# Fitting a helical minibinder to an Actinomycetota serine/threonine kinase

This site on a serine/threonine protein kinase from Actinomycetota poses a problem of mixed chemistry. Its helices and loops present aromatic rings and small glycines and alanines alongside histidines, glutamines and arginines. A binder has to cover the nonpolar surface while compensating the polar groups for the water it displaces.

Target sequence: MEDVERCPGCGIVLPVVIGVGHTYMLGSPSCWRGYGGLLAAQYADQRRMAFHQLVVDAYAVQHPGGSLPQQVQSVGIHLMTLALVLEDGAGPESGPSLHRAMVMRPVFHPLTRPDSVGALTFDHVPLGGSVSLTQRSAYEWARSAWEAWAAHHETVDQWLRTSGLR

Starting minibinder, 78 residues: SDDEEEVEELLEAAREIADEVKEGDDSDLDEAIEKVRKLEESVEGKRKDPPFFNYMYEEVEDLIAYIDYLLAKRLERR

In silico complex, binder last:
Amino acid sequence: MEDVERCPGCGIVLPVVIGVGHTYMLGSPSCWRGYGGLLAAQYADQRRMAFHQLVVDAYAVQHPGGSLPQQVQSVGIHLMTLALVLEDGAGPESGPSLHRAMVMRPVFHPLTRPDSVGALTFDHVPLGGSVSLTQRSAYEWARSAWEAWAAHHETVDQWLRTSGLR
Amino acid sequence: SDDEEEVEELLEAAREIADEVKEGDDSDLDEAIEKVRKLEESVEGKRKDPPFFNYMYEEVEDLIAYIDYLLAKRLERR
């Protein structure tokens, strides 16, 4: 029987992987490898790159780091982007320009991590097959992650208003 | 700007490492692992408090995840 490990970020249970973990992202080595595989599928297909930012946002909010300023800022910016995409109808391809607009205005502070960061994890997204089905699966994953942070939606709204994006 | 140029250099380095891992033979794996670790150190050292958040540094971090995946697949085959 193969040993398994639970990701401390998103909670996914995967076979143990011996490898280098990420220095600041809270996640198991097996989860990190799985995320890398999802990215590999996207980099191989320009049509999947159209929603690459959604995948990045969903993964980031499920693997919040500690209280270092960069880690706090990352969680805040990714939650703001999810709100715009999922609630305001922004296309996920606009994420990079939205991130550039988010600097300088809000004062980010640490958010208490929810008990669950969402029931769906990166493995909800198929690595191949229909692009539209894969995109829908990515939206489902991102919505699951976004809703897990519901206690902080008012704070995220305040940050969006401070940035001039609402 | 200087930050955008630095990020572009890191992106290019990351893409070169990814290509080496995809196309290289097993004798180059230890060198690729060291290159990835130095890239990780460079990104961490350039990441700064607000307002210096830059989406392109985040893209470099995603490329690092991709490279780690490629390396892991190569090591499993060895």

All structures and binding outcomes here are computed predictions, not measurements. Each trial modifies the incumbent, meaning the best design so far, and is compared with it. Changes always refer to binder residues.

## Trial 1: E58M/A72Q

In the binder's third helix, Glu58 hydrogen-bonds to and rests against target His78, while Ala72 touches target Arg33. With methionine and glutamine in their places, predicted binding is reduced.

Met58 still touches His78 but cannot keep the hydrogen bond. Gln72 keeps the Arg33 contact and bonds to the backbone of target Ile18, while binder Lys73 comes close to Arg33. The lost bond or the adjacent positive charges could be responsible.

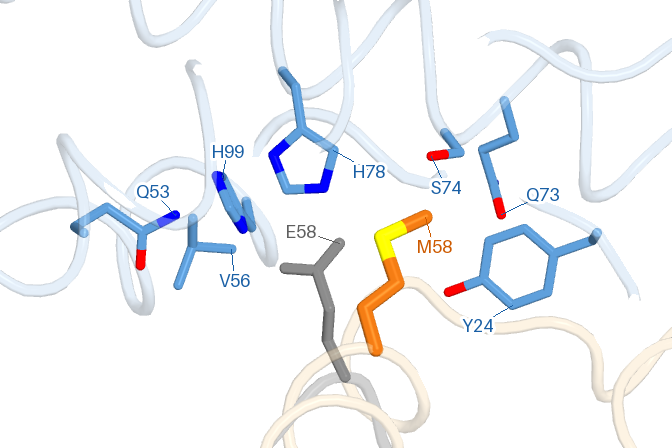
E58M near target Tyr24, His78 and His99, with the old side chain in gray, the new one in orange and target residues in blue. Throughout, dashed lines are the polar contacts of just the one model drawn; the text counts only contacts that most of the models share.

## Trial 2: E59R/Y69M

On the same helix, Glu59 has no steady partner, and Tyr69 lies over target Gly36, Gly37 and Ala40. The variant is predicted to bind much worse.

No reliable bound arrangement emerges. Glycines expose a flat stretch of backbone that may suit a ring better than methionine, but the charge reversal at 59 could also matter.

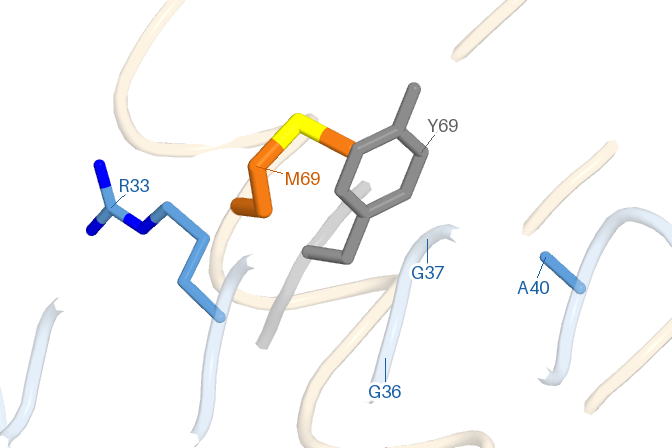
Y69M beside target Gly36, Gly37 and Ala40.

## Trial 3: N54L

Asn54 sits in a binder loop and makes no lasting target contact. Leucine leaves predicted binding essentially unchanged and is not kept.

Leu54 touches target Gln73 and Ser74, and its backbone bonds to Gln73. Elsewhere, binder Arg47 and Phe52 gain contacts while Glu58 loses its packing against target His78, so gains and losses may cancel.

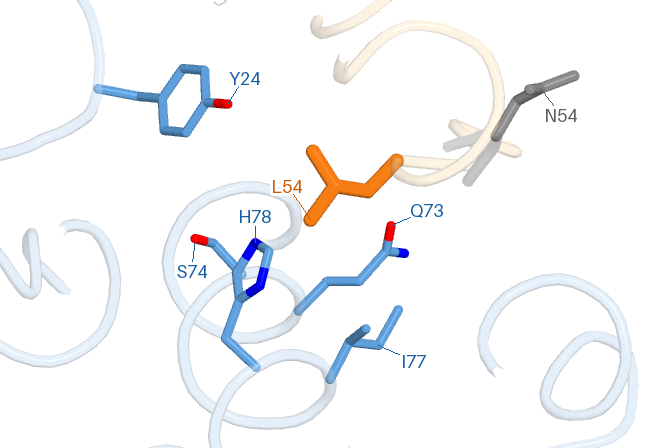
N54L near target Gln73 and Ser74, with the old binder laid onto the new pose.

## Trial 4: I64V

Ile64, in the third helix, only grazes target Trp32. Shortened to valine, it performs about equally in silico, and the incumbent stays.

Val64 has no steady contact, which suggests that the glancing one contributes little.

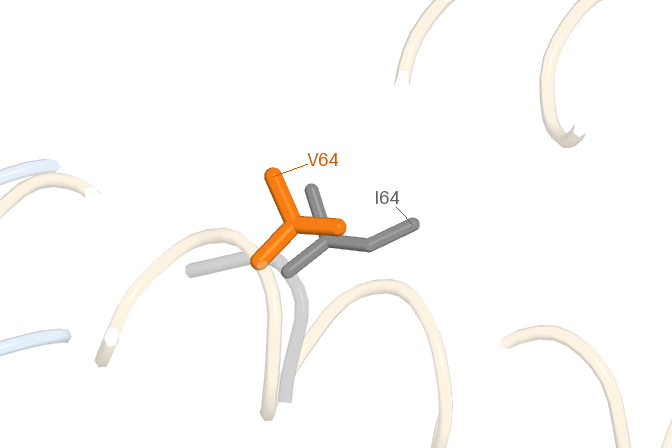
I64V, with no target residue close enough to be drawn.

## Trial 5: A72L

Ala72 meets target Arg33 with a single methyl group. Enlarging it to leucine is expected to reduce affinity.

The complex is too uncertain to supply contacts. Both larger residues tried here belong to losing variants, so space may be limited.

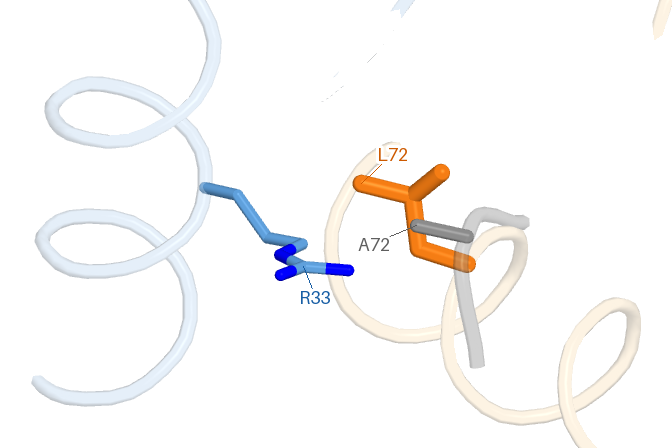
A72L next to target Arg33.

## Trial 6: E44G/E59F

Glu44, in the second helix, brushes target Thr23, and Glu59 has no regular contact. Replacing both sharply reduces predicted binding.

The variant cannot be placed with confidence. Glycine may destabilize the helix, or position 59 may need its carboxylate, as trial 2 also hints.

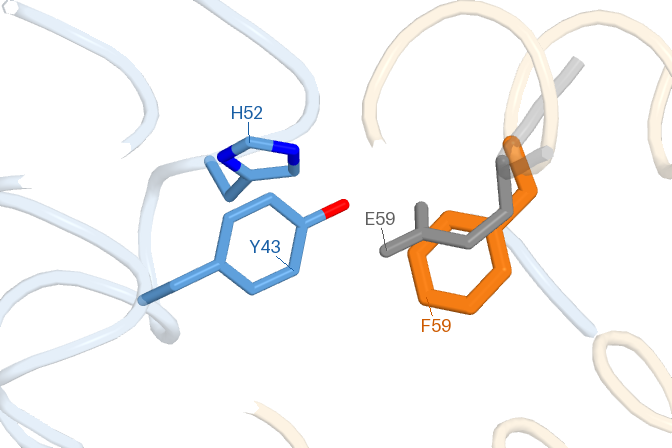
E59F near target Tyr43 and His52.

## Trial 7: E58I/A65F

Glu58 bonds to target His78, and Ala65, two turns along the helix, sits against target Trp32. The more hydrophobic pair underperforms in silico.

Its binding geometry is unresolved. Isoleucine cannot accept a side-chain hydrogen bond and phenylalanine may crowd Trp32, so either could be at fault.

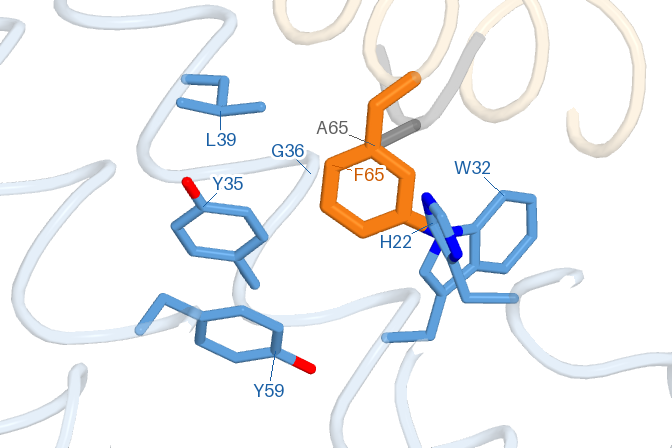
A65F among target His22, Trp32 and Tyr35.

## Trial 8: Y66D/Y69W

Tyr66 leans on target Ala40 and Tyr43, beside the glycine patch covered by binder Tyr69. Predicted binding is greatly reduced.

There are no dependable contacts to inspect. Aspartate would bring a charge to a largely nonpolar surface, and tryptophan may fit the patch poorly.

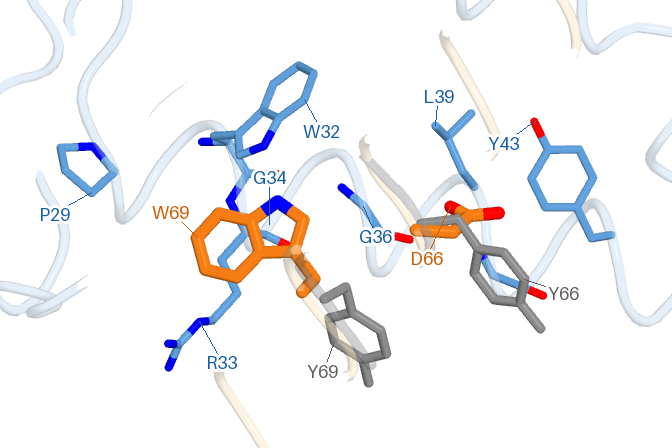
Y66D/Y69W near target Trp32, Gly36, Ala40 and Tyr43, with the variant laid onto the earlier design's pose.

## Trial 9: A65M

Ala65, which contacts target Trp32, now changes alone. The methionine variant is predicted to bind worse.

Met65 reaches target His22 and Tyr35 as well as Trp32, but binder Asp62 loses its hydrogen bond to Tyr35. Extra bulk here may disturb how the helix seats, consistent with trial 7.

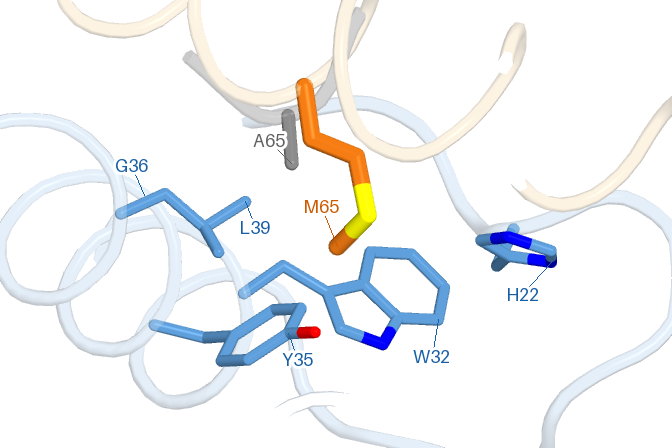
A65M beside target His22, Trp32 and Tyr35.

## Trial 10: E58L/Y69L

Leucines replace Glu58, the partner of target His78, and Tyr69, which covers the target's glycine patch. This design underperforms by a wide margin in silico.

It yields no trustworthy complex. Losing a hydrogen-bond acceptor and a flat ring together is a plausible cause, though their shares are unknown.

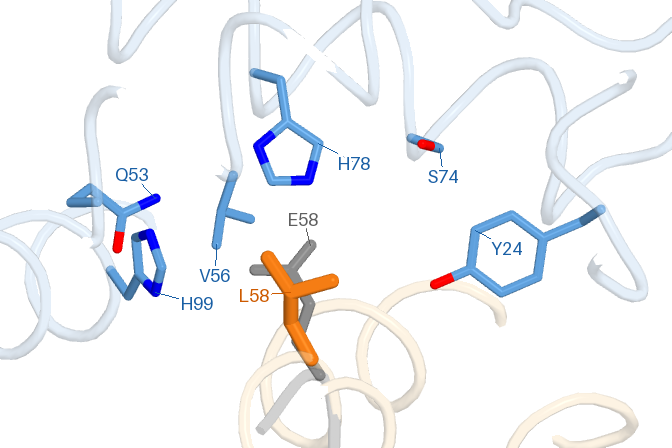
E58L near target Tyr24, Ser74 and His78.

## Trial 11: Y66F

This change removes only the hydroxyl from Tyr66, which touches target Ala40 and Tyr43. It is expected to reduce affinity.

Phe66 touches the same residues, so the contacts do not explain the loss.

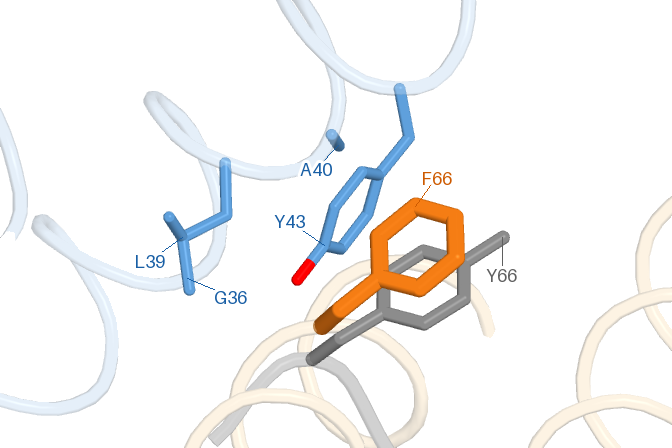
Y66F against target Ala40 and Tyr43.

## Trial 12: Y55W

Tyr55, at the start of the third helix, rests against target His99. With tryptophan, predicted binding is improved, and this design becomes the incumbent.

Trp55 reaches target Pro96 as well as His99, and the broader ring probably buries more nonpolar surface. Binder Arg47 also gains contacts with target Thr23 and Gln70, although its hydrogen bond to Thr23 appears in neutral and losing variants too.

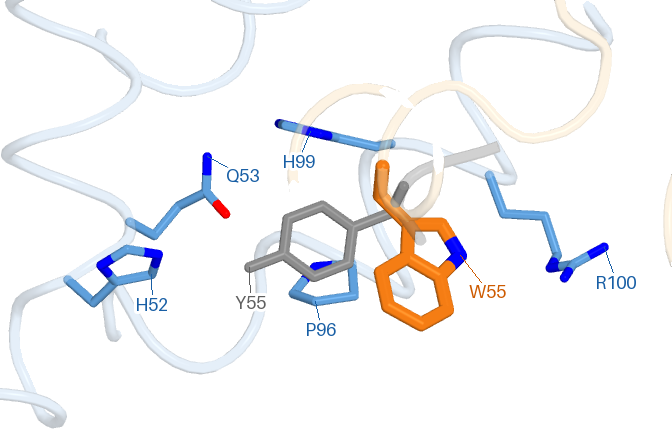
Y55W near target Pro96 and His99.

## Trial 13: E58L/D68G

In the new incumbent, Glu58 bonds to target Tyr24 and His78, and Asp68 forms a salt bridge with target Arg33. Without these two acids, the design is predicted to bind far worse.

Leu58 touches target His78 and His99, while Gly68 has no steady partner. The salt bridge from binder Glu4 to target Arg100 also disappears, as do some Arg47 contacts. Packing apparently cannot replace the polar links, and glycine may also loosen the helix.

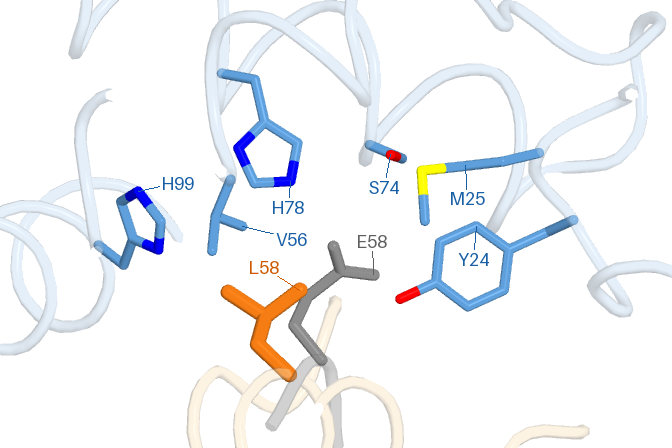
E58L among target Tyr24, His78 and His99.

## Trial 14: A13E/Y66A

Ala13, in the first helix, has no stable target contact, whereas Tyr66 lies against target Ala40 and Tyr43. The variant outperforms the incumbent in silico, and both changes are carried forward.

Glu13 likewise finds no partner. Ala66 touches target Leu39, Ala40 and Tyr43, and binder Leu70 now reaches Ala40, although Asp62 loses its hold on target Tyr35. A small residue at 66 may let the helix settle closer, but an indirect contribution from Glu13 cannot be excluded.

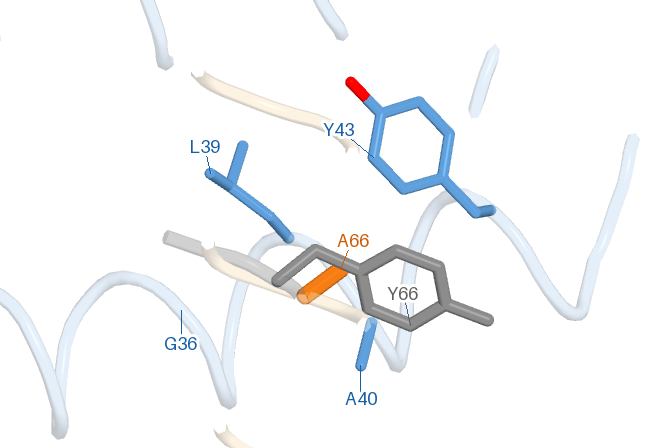
Y66A facing target Leu39, Ala40 and Tyr43.

## Trial 15: L63Y/A66L

Leu63 contacts target Tyr43, and Ala66 sits against target Leu39, Ala40 and Tyr43. Enlarging both is expected to reduce affinity severely.

The new side chains keep the same partners, and binder Glu58 and Tyr69 even gain contacts. That leaves the drop unexplained, although crowding around Tyr43 is one possibility.

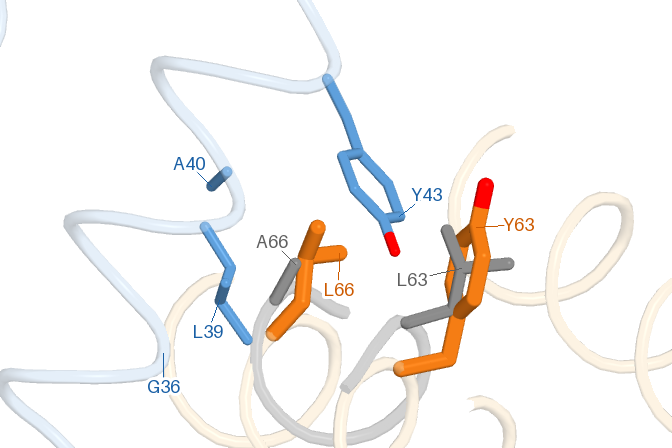
L63Y/A66L beside target Leu39, Ala40 and Tyr43.

## Trial 16: K46Q/R47N

Lys46 ends the second helix without a steady contact, and Arg47, in the following loop, touches and hydrogen-bonds to target Thr23. The neutral pair is expected to enhance affinity and is kept.

Gln46 has no regular partner, and Asn47 only skims target Gln70. The gains lie elsewhere: binder Lys22 meets target Ala44, binder Phe53 meets target His99, and binder Glu61 takes over the bond to Thr23. Removing the two positive side chains may allow a better overall seating, but neither change is tested alone.

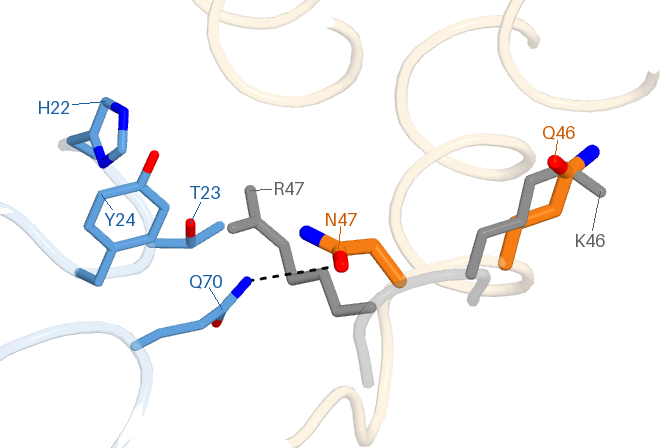
K46Q/R47N near target Thr23 and Gln70.

## The design with A13E/K46Q/R47N/Y55W/Y66A

The best design overall: SDDEEEVEELLEEAREIADEVKEGDDSDLDEAIEKVRKLEESVEGQNKDPPFFNWMYEEVEDLIAAIDYLLAKRLERR

It is predicted to bind far better than the starting design, and its interface is modelled with confidence.

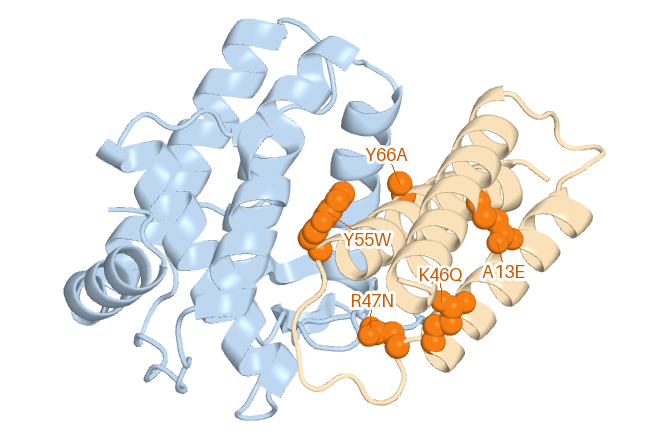
The whole final complex, with the target in pale blue, the binder in pale orange and side chains that differ from the start as orange spheres.

## What this target wants from a binder

The predictions favor an interface carried by the third helix and the loop before it. Aromatics lie at both ends: Trp55 against target Pro96, and Tyr69 over target Gly36 and Gly37. In the loop, Phe52 touches target Gln73, and Phe53 nestles among target Ile77, His78, His99 and Val103, though neither is tested by substitution.

Between the aromatics, the favored design uses acids as hydrogen-bond acceptors: Glu58 for target Tyr24 and His78, Glu59 for target Tyr43 and His52, and Glu61 for target Thr23. It presents alanines at 65 and 66 to the target helix spanning Trp32 to Tyr43, flanks them with Leu63 and Leu70, and has neutral polar residues at 46 and 47.

The predictions disfavor extra bulk at 65 and 72, and enlarging Leu63 and Ala66 together. Every variant that replaces Glu58, Glu59 or Tyr69, or puts glycine in a helix, also underperforms, although always alongside a second change. Added contacts alone are a poor guide here, since several variants gain them without any improvement in predicted binding.